# Reading a nanobody interface with a Pinctada imbricata protein

The target is a recombinase domain-containing protein from Pinctada imbricata, possibly a single domain of it: MRDNLMFYNIPEEHDENCSELIGTFMERNLKIPGAKDGVKIERAHRIGKRRRGGHRPIVAKFHSFQDREKVRSASKQLEGTDYGIGQQFPKAVQERRRILIDVMKRERARGKTCTLTVDRLYVNNELYAGPEVTWGKRQQ

The starting binder is a nanobody (VHH): QVQLVESGGGLVQAEGSLRLSCLVSGDDFEYYTLGWYRQAPGKQREFVARIYEDGNTNYADSVRGRFTISKDNSKKTLYLQMGSLQPEDTAVYYCRLFPRDAYWGQGTQVTVSS

A model of the two together, with the target as the first chain:
Amino acid sequence: MRDNLMFYNIPEEHDENCSELIGTFMERNLKIPGAKDGVKIERAHRIGKRRRGGHRPIVAKFHSFQDREKVRSASKQLEGTDYGIGQQFPKAVQERRRILIDVMKRERARGKTCTLTVDRLYVNNELYAGPEVTWGKRQQ
Amino acid sequence: QVQLVESGGGLVQAEGSLRLSCLVSGDDFEYYTLGWYRQAPGKQREFVARIYEDGNTNYADSVRGRFTISKDNSKKTLYLQMGSLQPEDTAVYYCRLFPRDAYWGQGTQVTVSS
């Protein structure tokens, strides 16, 4: 089970402690009372090379999946801000999602109801098993 | 200096589809947080969708499930695929880059006829 969340556009600080940054963020920006002490972060760090522009995302691993989901569901508090929260997807999952997003666009243009859950696409409530998914599995 | 050039707007019938593009000049495209905003006549500019450097996305509730934001790092282009368009989606759509100093494009008009 993935207990990680991605946090976007949190300003970088010299000698920062990412767990403390995320703790403050959960209370102040996500409006989760007592989160700094009540939501246990197992580890947190920046991802990627240091760079001149922007702020590298922070990945945080939550001790509890329930707390991770509580934090993720509070992301609506960020809609009008520069901050964001997202799921951490492994590269292989991201690649599958990209393909399925294209399928989803095609099927929605045809009037179908589509739901994408991690790396599974449902079209009219049936799991999509078309060539884009089956082809990749068979060729590898 | 970063420049943002939107294109792809136009007139479309309700329930129709349209794809907006935003060409971004400048280095480090792949590390930008990029987004779409829109402004209807007489209203304040509002958030539509955002994509982060790793491909994660956020959407406004009013467009979730109908719009898809994406990017192509090799073409330095941000996209907004808009489906199931309704007259209330009529607005000027702006591309925005989210470094420390936010940049905006000139906008592209989308008009959805009933």
């Amino acid at each position: 089970m993935r207990d990680n969340l991605m946090f976007y556009n949190i300003p970088e600080e010299h000698d920062e402690n990412c767990s403390e940054l995320i703790g403050t963020f959960m209370e102040r920006n996500l409006k989760i009372p007592g989160a700094k002490d009540g939501v246990k972060i197992e580890r947190a760090h920046r991802i990627g090379k240091r760079r001149r522009g922007g702020h590298r995302p922070i990945v945080a691993k939550f001790h509890s999946f329930q707390d991770r989901e509580k934090v993720r569901s509070a992301s609506k508090q960020l809609e009008g801000t520069d901050y964001g929260i997202g799921q951490q997807f492994p590269k292989a999952v991201q690649e599958r999602r990209r393909i399925l997003i294209d399928v989803m666009k095609r099927e929605r243009a045809r009037g179908k109801t589509c739901t994408l859950t991690v790396d599974r696409l449902y079209v009219n409530n049936e799991l999509y098993a078309g060539p884009e998914v089956t082809w990749g599995k068979r060729q590898q | 200096q970063v420049q943002l050039v939107e294109s792809g707007g136009g007139l479309v019938q309700a329930e129709g589809s349209l794809r907006l593009s935003c060409l971004v000049s400048g280095d480090d495209f792949e590390y930008y947080t990029l987004g779409w905003y829109r402004q209807a006549p007489g209203k304040q500019r509002e958030f539509v969708a955002r994509i982060y450097e790793d491909g994660n996305t956020n959407y406004a509730d009013s467009v979730r499930g109908r719009f898809t934001i994406s990017k192509d790092n090799s073409k330095k282009t941000l996209y907004l695929q808009m489906g199931s368009l309704q007259p209330e989606d009529t607005a000027v759509y702006y591309c925005r880059l989210f470094p420390r100093d936010a940049y905006w494009g000139q906008g592209t008009q989308v008009t959805v006829s009933s």

Numbering runs sequentially along each chain, without an antibody scheme. All structures and binding effects described here are computed predictions, not laboratory measurements.

In the starting model, the binder's CDR2 loop gathers Y52, D54 and N56 around target Y8, while its R50 reaches the backbone of target T81. Salt bridges surround this patch, joining binder D28, E53, D61 and R96 to target R52, R51, K76 and D82, respectively.

Each variant is made from and compared with the reference, meaning the best design so far. A positive variant becomes the new reference; otherwise its substitutions are dropped.

## R to G at position 50, N to G at position 56

The predicted effect is strongly negative. In the reference, binder R50 hydrogen-bonds to the backbone of target T81, while binder N56 bonds to target Y8 and the Q87 backbone. The variant cannot be placed reliably. Glycine removes both side chains and may also loosen CDR2.

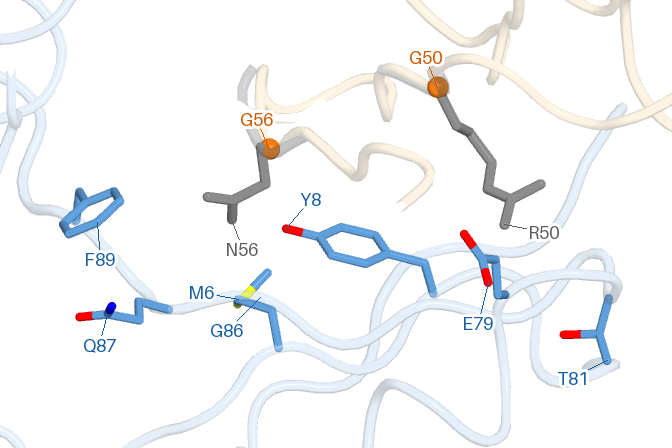
Glycines at binder positions 50 and 56, overlaid on the reference pose near target Y8, T81 and Q87, with old side chains gray, new ones orange and target residues blue. The close-ups each come from a single predicted structure, whose polar contacts are dashed; only those that persist from model to model count as bonds in the text.

## R to L at position 50, E to I at position 53

This pair has a negative predicted effect, and its binding position is uncertain. Hydrocarbon side chains can reproduce neither binder R50's hydrogen bond nor binder E53's salt bridge with target R51, so either loss could be responsible.

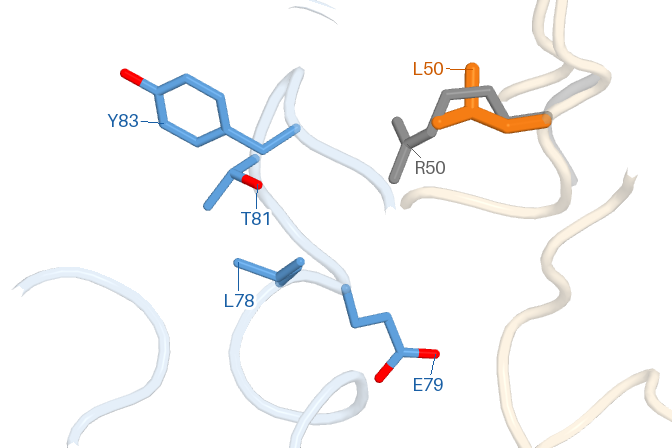
R to L at position 50, overlaid on the reference pose near target L78, T81 and Y83.

## T to S at position 33, Y to E at position 52

The prediction is strongly negative, with no dependable complex to inspect. Serine retains a hydroxyl like the one binder T33 offers target N9. Glutamate is the harsher change, putting a charge where a ring rested against target Y8 and G84, but the two effects are not separated.

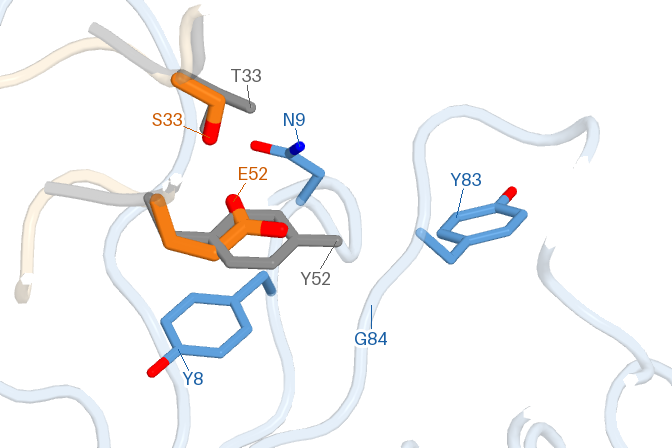
Binder S33 and E52, overlaid on the reference pose near target Y8, N9 and G84.

## N to H at position 56, Y to F at position 59

Here the predicted effect is negative, and the pose is unresolved. Binder N56 fits against target Y8 and the Q87 backbone, whereas binder Y59 only grazes target E79. A bulkier histidine may miss the amide's hydrogen-bond geometry.

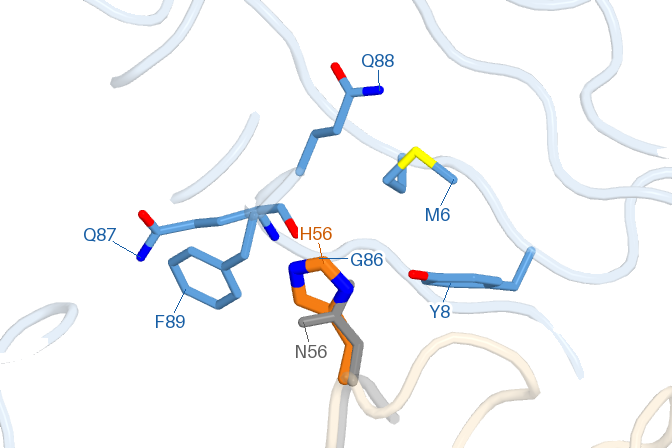
N to H at position 56, overlaid on the reference pose near target Y8 and Q87.

## R to K at position 50, Y to F at position 52

The predicted effect is positive, and both substitutions enter the reference. Where arginine bonded to the backbone of target T81, binder K50 reaches the backbones of target L78, T81 and Y83. Its compact ammonium group plausibly suits a cluster of carbonyl oxygens.

Binder F52 keeps the packing against target Y8 and G84 and adds Y83. Elsewhere, binder S17 and Y37 gain bonds to the backbones of target A109 and G80, while binder D61 loses its bond to target E79. Neither substitution can take sole credit.

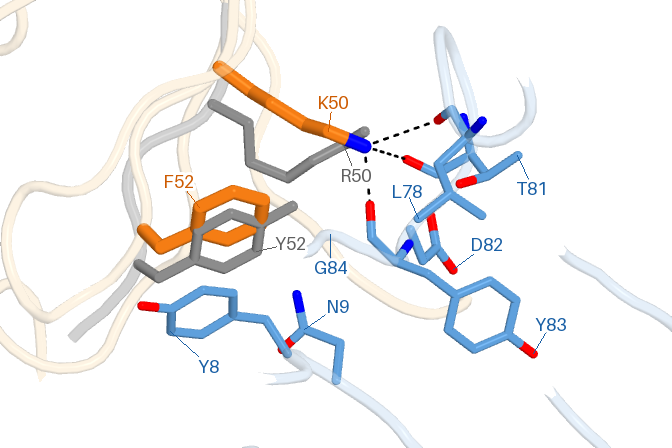
R to K at position 50 and Y to F at position 52, with target Y8, L78, T81 and Y83.

## E to D at position 53, N to G at position 56

A strongly negative effect is predicted, without a trustworthy pose. Aspartate keeps the charge but may fall short of target R51. Glycine at binder position 56 again removes the amide that engages target Y8 and Q87.

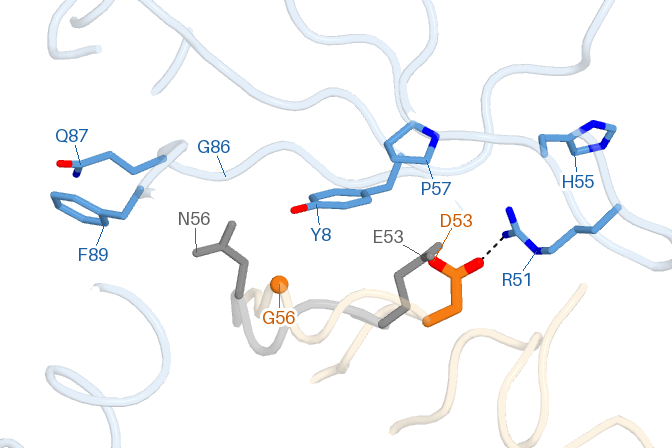
Binder D53 and G56 with target Y8, R51, P57 and Q87.

## N to K at position 58, F to K at position 98

Together these are strongly negative in the prediction, and no clear binding arrangement emerges. Binder N58 has only marginal contact, but binder F98 lies against target T81 and D82. Lysine might seem a natural partner for D82, yet it may be a poor replacement for the ring's broad surface.

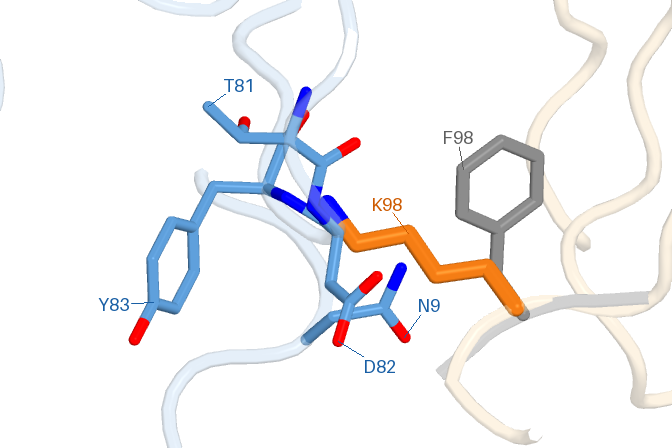
F to K at position 98, overlaid on the reference pose near target T81 and D82.

## Y to R at position 32, R to K at position 100

This variant has a positive predicted effect and becomes the reference. Binder position 32, previously without a stable contact, now rests against target G53. Binder position 100 trades a glancing contact with target D82 for packing against H55. Binder P99 also meets target G54, suggesting a closer fit along this target loop.

Binder D61 recovers its bond to target E79, while the recently gained contacts of binder S17 and Y37 disappear.

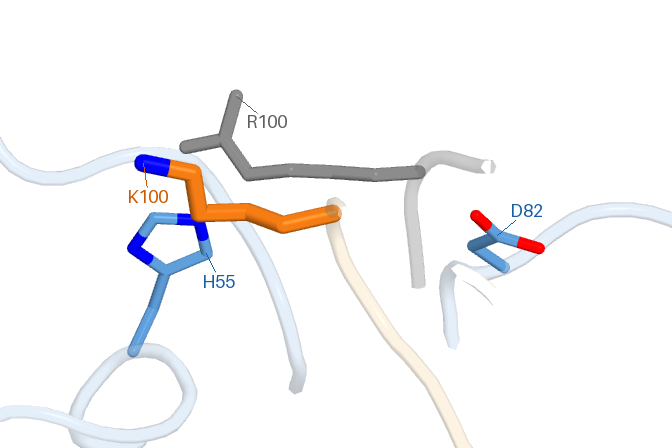
R to K at position 100, with target H55 and D82.

## F to S at position 52, F to L at position 98

The predicted effect is strongly negative, leaving the binder's placement in doubt. Both rings are gone: one covered target Y8, Y83 and G84, the other target D82. The smaller replacements probably cannot fill the same space.

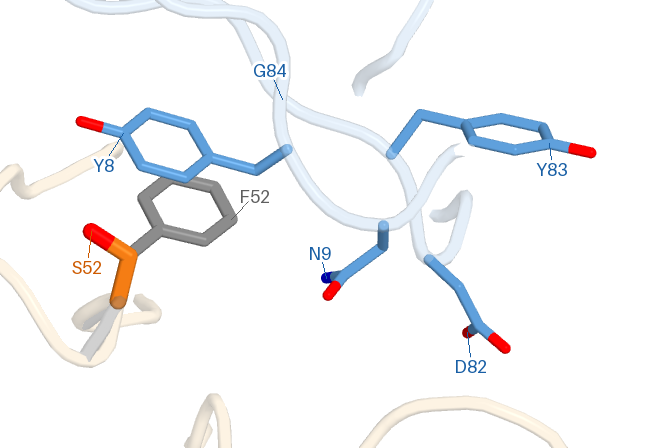
F to S at position 52, overlaid on the reference pose near target Y8, Y83 and G84.

## N to Q at position 58

The prediction is positive, so Q58 is carried forward. Asparagine made no lasting contact, whereas glutamine hydrogen-bonds to the backbone of target S75 and leans on target E79. An extra methylene apparently brings the same amide within reach. Binder K50 also renews its bond to the target L78 backbone, which had lapsed.

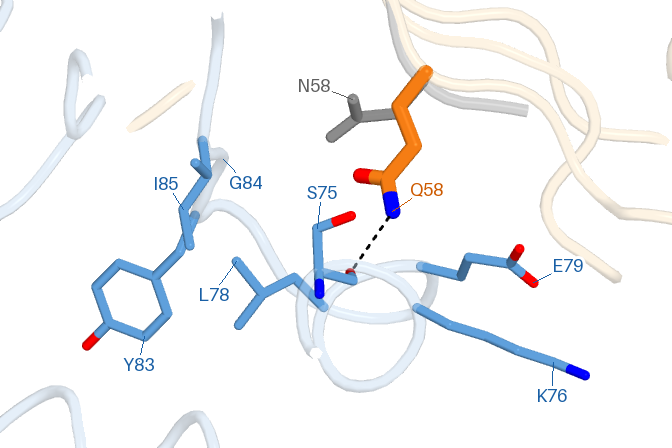
N to Q at position 58, with target S75, L78 and E79.

## G to D at position 55, Y to D at position 59

A positive effect is predicted, and both aspartates join the reference. Local contacts do not explain it: binder position 55 still has no steady partner, and 59 still only brushes target E79. The new hydrogen bond lies elsewhere, between binder framework residue S70 and target K105.

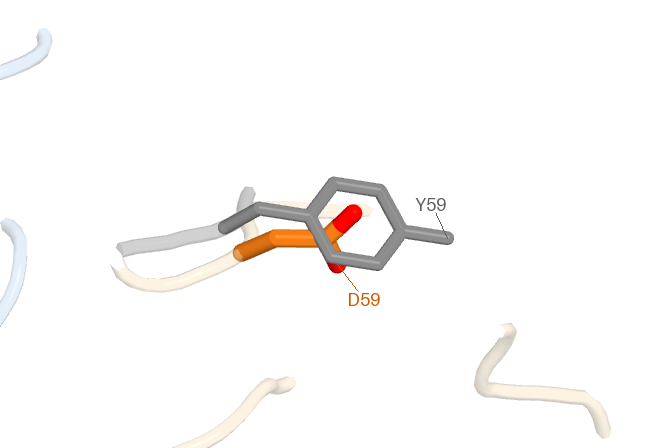
Y to D at position 59, with no target residue close enough to draw.

## F to L at position 52, D to F at position 54

For this pair the predicted effect is strongly negative. Binder L52 still meets target Y8 and G84 but loses Y83. Binder F54 lies against target M6 and Y8, giving up aspartate's hydrogen bond to Y8. Binder E53 gains contact with target Y8, while the salt bridge from binder R64 to target E79 breaks. The added packing seems not to repay these losses.

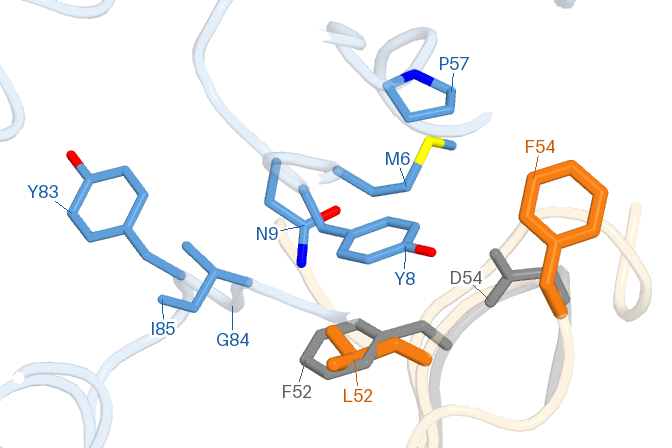
Binder L52 and F54 with target M6, Y8, Y83 and G84.

## F to I at position 52

On its own, this substitution has a strongly negative predicted effect. Like leucine, isoleucine retains target Y8 and G84 but misses Y83. Binder E53, D54 and N56 also lose packing against target P57, Y8 and G86, respectively, though E53 now touches Y8. Hydrophobicity alone appears insufficient: a flat ring may both span this patch and support the rest of CDR2.

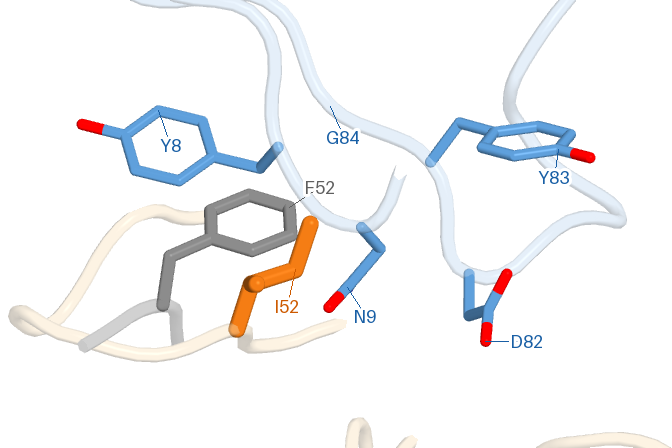
F to I at position 52, with target Y8, Y83 and G84.

## K to Y at position 50, R to G at position 96

The prediction is strongly negative and yields no convincing pose. Tyrosine is unlikely to reproduce binder K50's backbone bonds, and glycine removes binder R96's salt bridge with target D82.

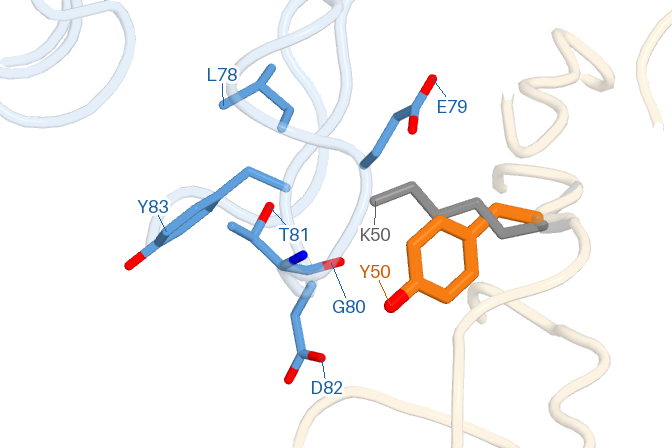
K to Y at position 50, overlaid on the reference pose near target L78, T81 and Y83.

## F to R at position 98

The predicted effect is negative. Binder R98 keeps the packing against target D82 and adds a salt bridge to it, but binder R96 loses its own bridge to that residue. Binder R32 and K100 also lose packing against target G53 and H55.

Binder P99 gains contact with target D82, and binder D55 pairs with the target's own R98. Even so, the new arginine seems mainly to displace an existing partner while disturbing the neighboring fit.

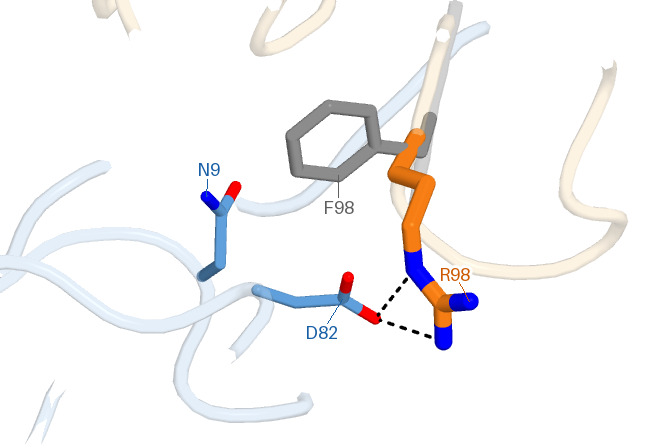
F to R at position 98, with target N9 and D82.

## R to Y at position 32, E to G at position 53

These substitutions give a negative predicted effect. Binder position 32 loses target G53, and binder position 53 loses both the salt bridge with target R51 and the packing against P57. Binder P99 shifts from target N9 and G54 to D82, and binder R64 releases target E79. A regained bond from binder Y37 to the target G80 backbone apparently does not compensate.

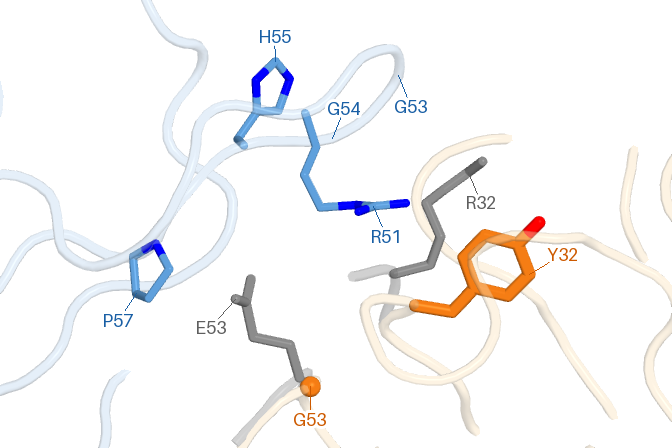
R to Y at position 32 and E to G at position 53, with target R51, G53 and P57.

## The resulting design

The best design is the reference formed by adding D55 and D59, which also carries R32, K50, F52, Q58 and K100. Relative to the start, the predicted effect is strongly positive, and the interface is modelled with confidence.

Its sequence is: QVQLVESGGGLVQAEGSLRLSCLVSGDDFEYRTLGWYRQAPGKQREFVAKIFEDDNTQDADSVRGRFTISKDNSKKTLYLQMGSLQPEDTAVYYCRLFPKDAYWGQGTQVTVSS

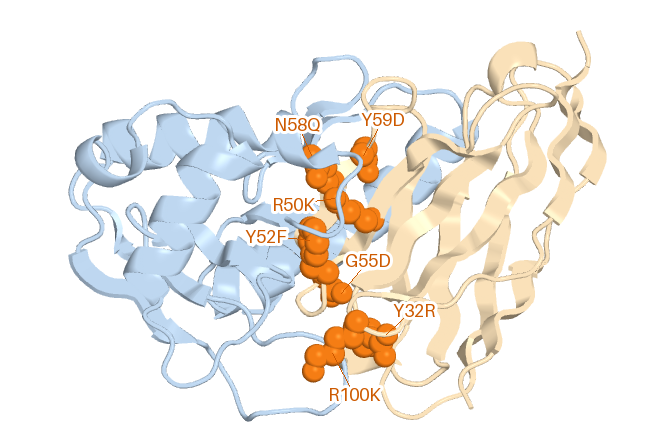
The whole complex, with the target pale blue, the binder pale orange and side chains that differ from the start as orange spheres.

## What this target wants from a binder

The predictions favor an aromatic ring at binder position 52 against target Y8, Y83 and G84, and a glutamine at 58 long enough to reach the target S75 backbone. At binder position 98 they prefer phenylalanine to arginine, leaving binder R96 to pair with target D82. Single substitutions support the preferences at 52, 58 and 98.

Paired substitutions suggest, less firmly, a lysine at binder position 50 for the target backbone around T81, a glutamate at 53 for target R51, and small hydrogen-bonding side chains at 54 and 56 around target Y8. Binder R32 and K100 are favored together along the target's R52 to H55 loop. Binder D55 and D59 are also favored together, for reasons their contacts leave open.

The predictions argue against nonaromatic residues at binder position 52, glycine in place of contacting side chains, hydrophobic replacements for polar partners, and new charges that compete with an existing salt bridge.